Side-chain replacements in a minibinder against an Activator of Hsp90 ATPase homologue

The target was a bacterial Activator of Hsp90 ATPase homologue 1/2-like C-terminal domain-containing protein.

Target sequence: MIKKEYHIFAPQTKVWDTLTNPKTIEAWGAVPAKMTDKKDFKFSLWGGSIHGTNLEVIPEKKLVREWYSDDDPETATKVTFTLTHKEGCTTLKLTHSGASSRNFDSIDKGWDDYYLGEIKKLLEKSN

Starting sequence of the 90-residue minibinder: MEIIYSKEAETESGHILKAYAQPKPFNPSEYLINVGLYDPKKGIELNSVSVTAKSEEVAKKIIDYVIGEEITEETLPDKVNEKAKELNAQ

Backbone model:
Amino acid sequence: MIKKEYHIFAPQTKVWDTLTNPKTIEAWGAVPAKMTDKKDFKFSLWGGSIHGTNLEVIPEKKLVREWYSDDDPETATKVTFTLTHKEGCTTLKLTHSGASSRNFDSIDKGWDDYYLGEIKKLLEKSN
Amino acid sequence: MEIIYSKEAETESGHILKAYAQPKPFNPSEYLINVGLYDPKKGIELNSVSVTAKSEEVAKKIIDYVIGEEITEETLPDKVNEKAKELNAQ
């Protein structure tokens, strides 16, 4: 299981927006994106290279996604984001379960290099 | 976003065809190719398509082919997908 914890100096609503609003998602780099904050929405990131379904949505607190790579389209994985906020800082926690051992390192690094790291950079640049 | 190759061209209808390649996130041994058709007078994207290239060489060949073709809003997805399938199978 991959686990990440990011501390982002931004409001919780802004961090939530980077996970759910396709315009903001494209701003941090996951182009093209199809996304909403609705349960059961079938999303697409980077033109479908990453795709899946929103399984659980608790606004501004929790997002659970069924998560596929087009490299391994029959392997369903699960990604969970949770947000908490204290004193101007949002803590974003991610768990990613079901990733194959073959792709584990590239997926683990990809979260930092292409996803969570870019979100943090976008949000902290504009303060 | 790390763009490794890009080209654009004007179609006979005056639309702008833009194509670019980047390393595929979470699997950077492969490449994501995005191709978009734009109406510069209205400032809108008319259509777009994304495909995977198994190598940088294939990515460049897809883009070079697409940019040399006469592409419309209606033919864009099929022309790009068919060429990508062909070149990835080689």

All structures and binding effects described here were predicted by computation, and none was measured in an experiment.

The first mutant carried F26L, in a binder loop, and was predicted to bind far more weakly than the starting design. The binder's Phe26 had nestled among the target's Trp46, Ile50, Trp67, Ile107, Gly110, Trp111 and Tyr115, with a backbone hydrogen bond to Ser106. With leucine, the binder could not be placed reliably on the target. Leucine is hydrophobic but smaller and has no flat ring, so it probably filled this aromatic-rich pocket less well. The starting design remained the current lead.

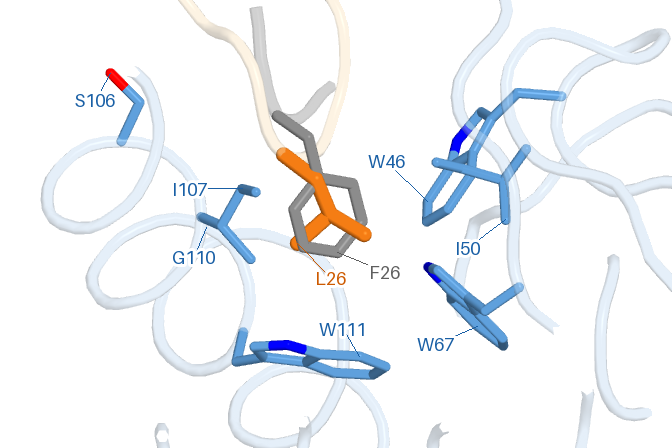
F26L, with the old side chain in gray, the new one in orange and target residues in blue, including Trp46, Ile50, Trp67 and Trp111. Each close-up shows one of several predicted models, with close polar atoms joined by dashes; some don't hold up in repeat predictions, and the text doesn't count them.

K24M, in the same loop, scored far below the current lead. The binder's Lys24 had formed salt bridges with the target's Asp70 and Asp71 and rested against Ser49. Methionine has a similar reach but no charge, and the mutant gave no dependable bound structure. The acidic pair seemed to need a positive partner.

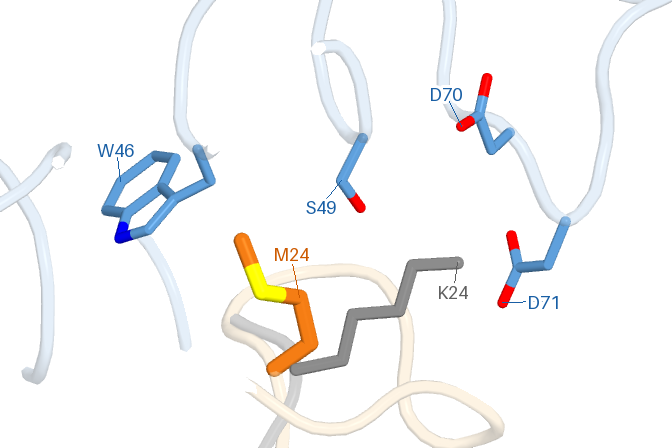
K24M beside the target's Trp46, Ser49, Asp70 and Asp71.

Predicted affinity fell sharply with P25M. The binder's Pro25 had lain against the target's Trp46 and Tyr114, whereas the mutant's position on the target was uncertain. Proline's compact ring sits well on aromatic faces and also restricts the backbone, so the replacement may have cost both a contact and the loop shape that presented its neighbours.

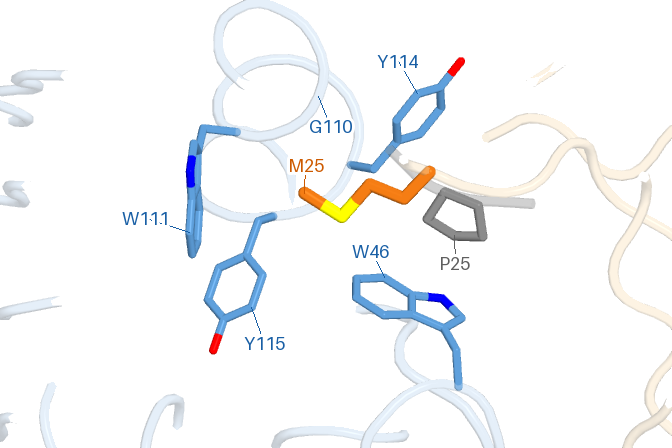
P25M with the target's Trp46, Trp111, Tyr114 and Tyr115.

P25N put a small polar residue at the same position and made a much poorer predicted binder than the current lead. No convincing complex emerged to replace the one with proline against the target's Trp46 and Tyr114. Since a hydrophobic and a polar replacement both fared badly, the likely requirement was proline's own shape and rigidity.

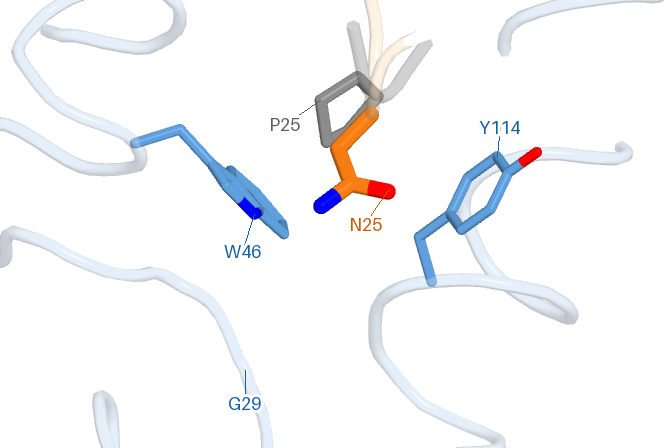
P25N near the target's Gly29, Trp46 and Tyr114.

With K24G, predicted binding was far weaker than for the current lead. Glycine removed the whole side chain that had reached the target's Ser49, Asp70 and Asp71, and no binding mode could be assigned with confidence. Loss of charge was the feature shared with K24M, although glycine may also have loosened the loop.

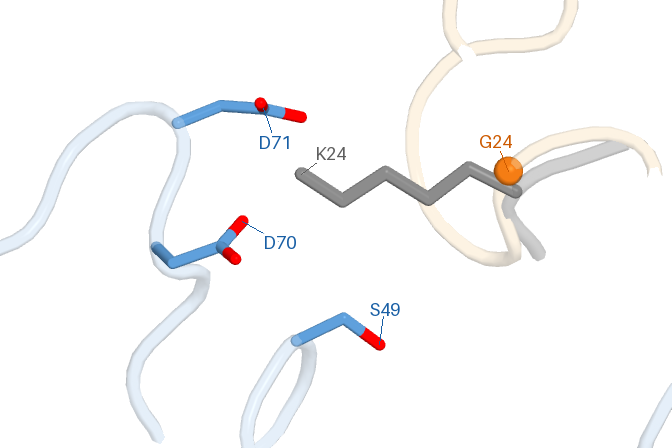
K24G laid onto the earlier design's pose, with the target's Ser49, Asp70 and Asp71.

The F26T mutant scored far below the current lead. Threonine is short, branched and partly polar, and it probably could not span the hydrophobic space that phenylalanine had occupied between the target's Trp46, Ile50 and Trp111. The modelled complex was too uncertain for any new contacts to be read from it.

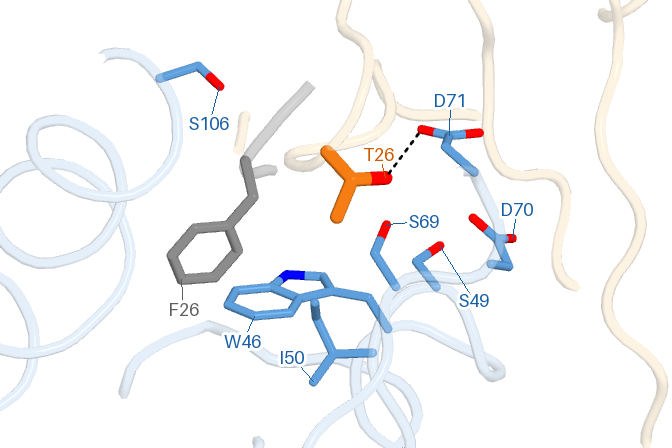
F26T with target residues including Trp46, Ile50, Asp70 and Ser106.

F26I was predicted to bind much more weakly than the current lead. Isoleucine kept the position fully hydrophobic, yet the mutant had no well-defined placement on the target. Taken with leucine and threonine, this suggested that a greasy side chain was not enough, and that the pocket favored the size and flatness of an aromatic ring.

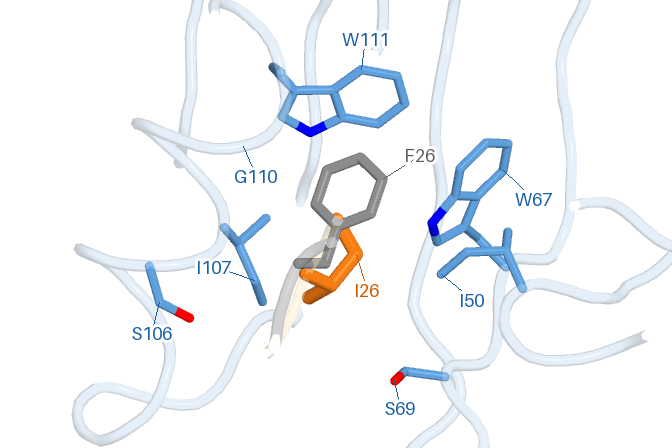
F26I with the target's Ile50, Trp67, Ile107 and Trp111.

Predicted affinity fell with K24R, though less steeply than with methionine or glycine. The binder's Arg24 kept a salt bridge to the target's Asp70 and made a hydrogen bond to Ser49, but it only leaned against Asp71, where lysine had formed a salt bridge. Keeping the charge apparently preserved the binding mode, while lysine's smaller tip seemed better placed to serve both aspartates.

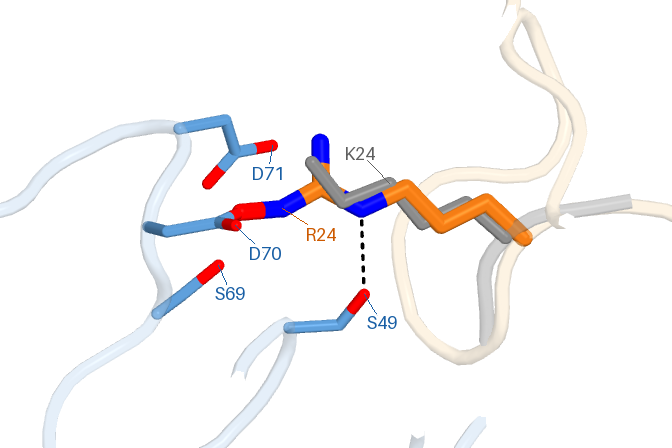
K24R beside the target's Ser49, Ser69, Asp70 and Asp71.

N81R, in the binder's second helix, left predicted binding essentially unchanged. Neither asparagine nor arginine made any lasting contact with the target, so the added charge had no evident partner there. The replacement was not carried forward.

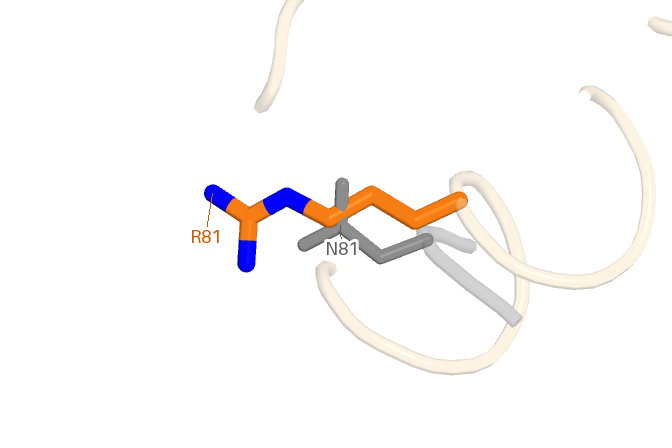
N81R on the binder, with no target residue near enough to be drawn.

Q22R, in the binder's second strand, gave a far poorer predicted binder. Gln22 had only grazed the target's Trp46, but with arginine no reliable complex was obtained. So slight a contact did not explain so large a loss. One possibility was that the longer, charged side chain crowded Trp46, on which the binder's Pro25, Phe26 and Leu32 all rested.

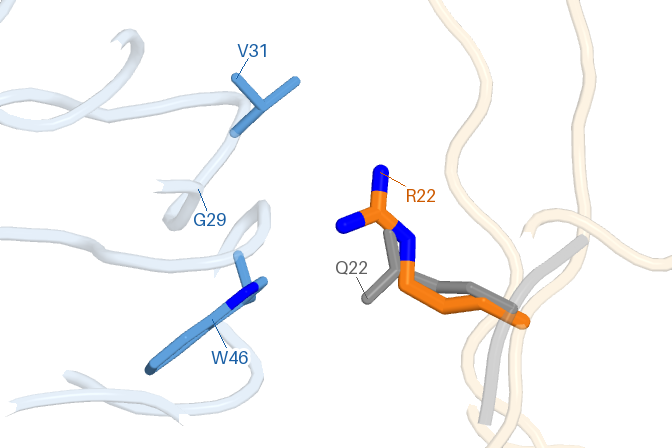
Q22R near the target's Gly29, Val31 and Trp46.

The N34V mutant, altered in the third strand, scored above the current lead. The binder's Asn34 had just brushed the target's Val31 and Pro32, whereas valine settled against Val31. Elsewhere, the binder's Ser50 traded its contact with the target's Gly47 for a hydrogen bond to the backbone of Trp46, and the binder's Lys24 lost its contact with the target's Ser49. Valine favors strands and offers a nonpolar surface to a nonpolar patch, and either property may have helped. This mutant became the current lead.

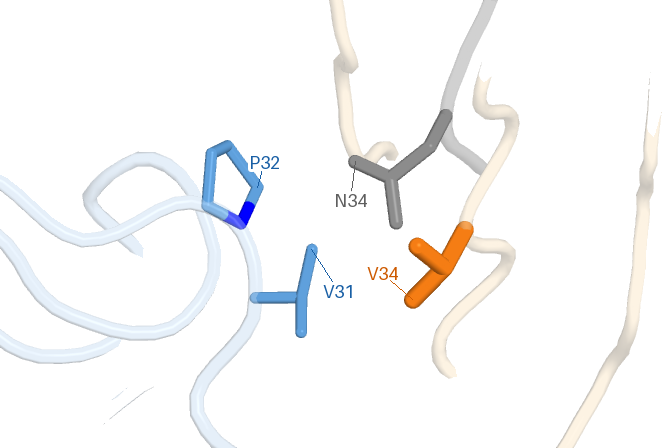
N34V opposite the target's Val31 and Pro32.

F26L was then made on the design containing Val34, and predicted affinity dropped steeply. Phenylalanine had still occupied the pocket lined by the target's Trp46, Trp67, Trp111 and Tyr115, and the leucine mutant again lacked a trustworthy bound arrangement. The improved strand contact evidently could not make up for the missing ring.

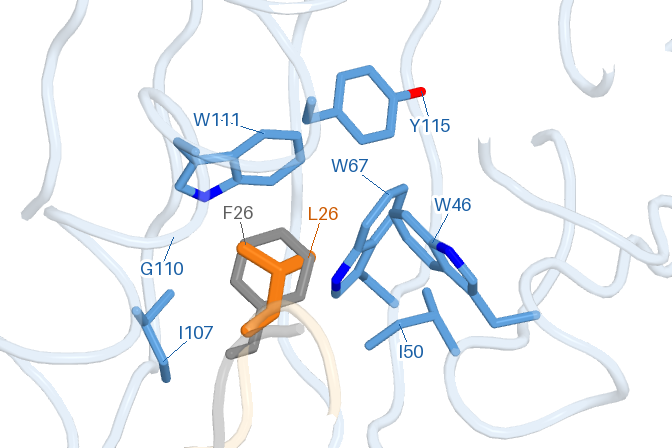
F26L with target residues including Trp46, Trp67, Trp111 and Tyr115.

V49K, in the binder's fourth strand, was predicted to bind more weakly than the current lead. Neither residue touched the target consistently, so the contacts offered no explanation. Losing a strand-favoring valine may have affected the binder's own sheet. Val49 was retained.

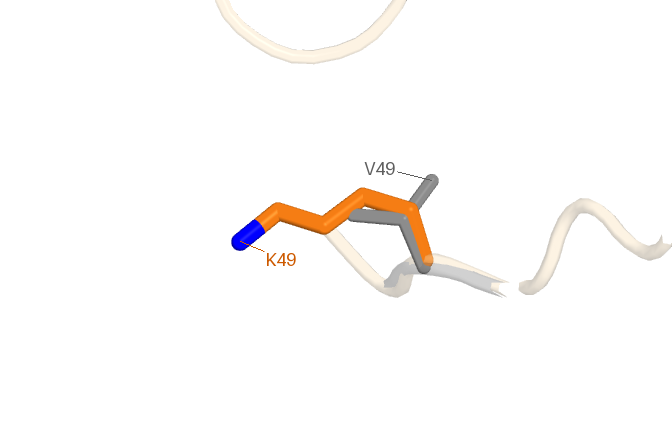
V49K with the old binder laid onto the new pose and no target residue near enough to be drawn.

S48M, one position away, scored about level with the current lead. The binder's Ser48 had made only glancing contact with the target's Pro32. Methionine lay against both Val31 and Pro32, and the binder's Ser50 also came to rest on Pro32. The extra contact brought no predicted benefit, perhaps because it was offset by the cost of accommodating a long, flexible side chain. The current lead kept its serine.

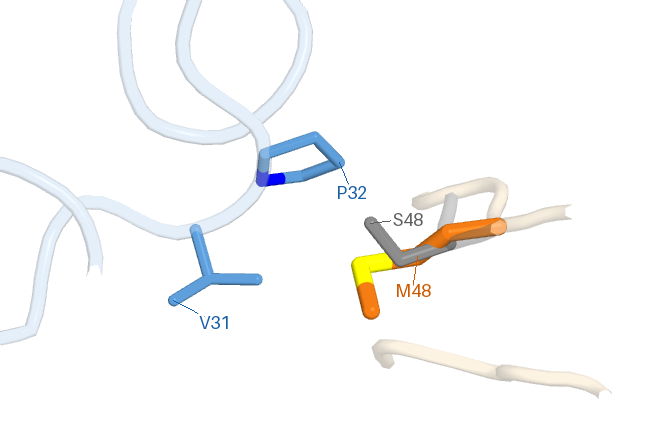
S48M beside the target's Val31 and Pro32.

With S50A, in the same strand, predicted affinity rose greatly. The binder's Ser50 had been hydrogen bonded to the backbone of the target's Trp46, while alanine only skimmed Pro32, Trp46 and Gly47. These contacts alone did not account for the gain. A hydroxyl must shed water to enter an interface, and its hydrogen bond may not have repaid that cost, or the smaller residue may have eased the fit. S50A joined N34V in the current lead.

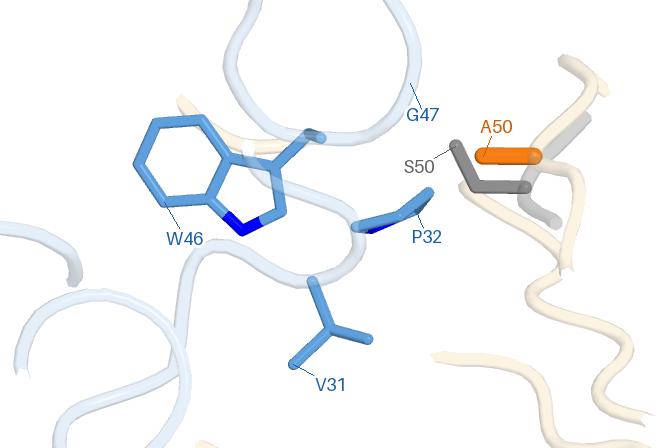
S50A with the target's Val31, Pro32, Trp46 and Gly47.

On this background, F26L scored far below the current lead. This time the complex was clear enough to inspect. Leu26 still touched the target's Ile50, Ile107, Gly110 and Trp111, but it lacked phenylalanine's contacts with Trp46, Trp67 and Tyr115 and the backbone hydrogen bond to Ser106. The binder's Pro28 gained a contact with that serine, while its Lys24 lost the salt bridge to the target's Asp71. Leucine thus appeared to fill only part of the pocket and to disturb the surrounding loop.

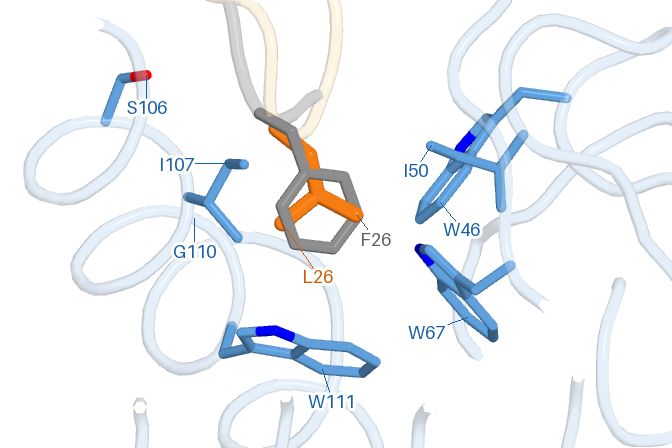
F26L amid target residues including Trp46, Ile50, Ser106, Ile107 and Trp111.

The S48A mutant was predicted to bind more tightly than the current lead. Alanine sat against the target's Pro32, which serine had scarcely reached. Since methionine had made no difference here, albeit in a design that still had Ser50, the site probably rewarded a side chain that was both nonpolar and small. S48A was carried forward with N34V and S50A.

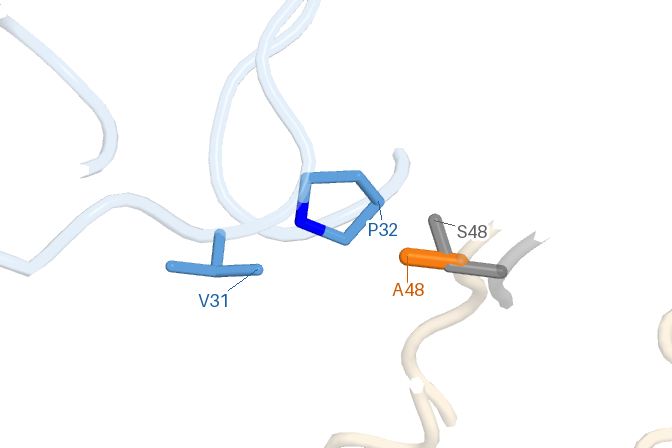
S48A next to the target's Val31 and Pro32.

Y20F, in the binder's second strand, weakened predicted binding. Tyr20 had lightly touched the target's Gly29 and Val31, and phenylalanine made no persistent contact. The two residues differ only by a hydroxyl, so its reach or polarity presumably mattered, although no hydrogen bond to the target was seen that would explain it. Tyr20 stayed.

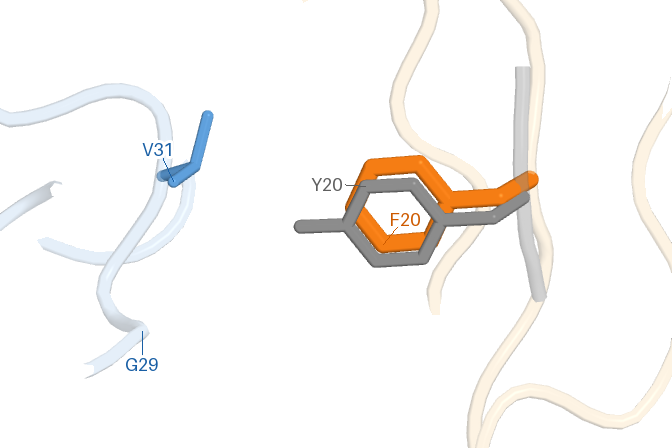
Y20F near the target's Gly29 and Val31.

F26N produced a far poorer predicted binder than the current lead. In that design, Phe26 lay against the target's Trp46, Ile50, Ile107, Gly110 and Trp111 and kept its backbone hydrogen bond to Ser106. With asparagine, the binder found no credible position. A small polar amide was probably a poor match for the pocket in both size and chemistry.

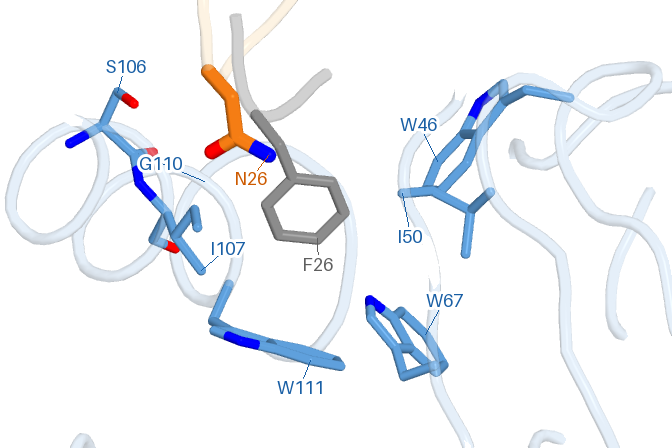
F26N laid onto the earlier design's pose, with target residues including Trp46, Ile50, Ile107 and Trp111.

The best design overall combined N34V, S48A and S50A. Its predicted binding was far stronger than that of the starting design, and its interface was modelled with confidence.

Final sequence: MEIIYSKEAETESGHILKAYAQPKPFNPSEYLIVVGLYDPKKGIELNAVAVTAKSEEVAKKIIDYVIGEEITEETLPDKVNEKAKELNAQ

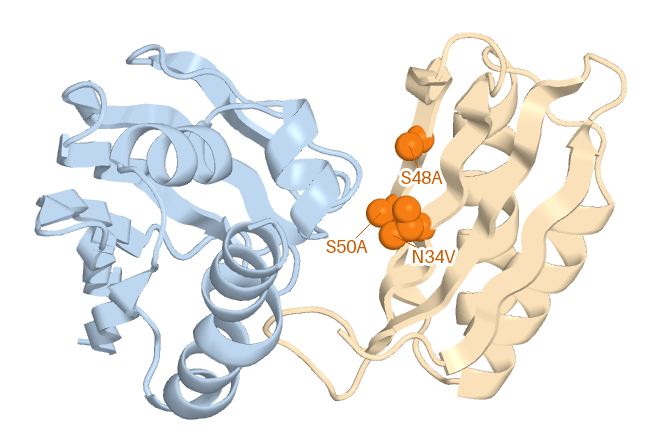
The whole final complex, with the target in pale blue, the binder in pale orange and the side chains that differ from the start as orange spheres.

Against this target, the predictions favored a binder anchored by a loop with three distinct side chains in a row. Lys24 supplied a positive charge to the target's Asp70 and Asp71, a role that arginine filled only in part. Pro25 set a rigid ring against the target's Trp46 and Tyr114. Phe26 placed an aromatic ring in the pocket formed by the target's Trp46, Ile50, Ile107, Gly110 and Trp111. The binder's Asn27, hydrogen bonded to the target's Asp71, and its Leu32, against the target's Trp46, added to the interface, though neither was varied.

Along the binder's strands, the predictions favored compact nonpolar residues facing the target's Val31, Pro32 and Gly47: valine at position 34 and alanine at positions 48 and 50. They also favored keeping the binder's Tyr20, Gln22 and Val49 over the replacements tried, even though these residues made little or no contact. Methionine at position 48 and arginine at position 81 brought no predicted gain. The choices most clearly to avoid were smaller aliphatic or polar residues at position 26, loss of the proline at 25, an uncharged residue at 24 and arginine at 22.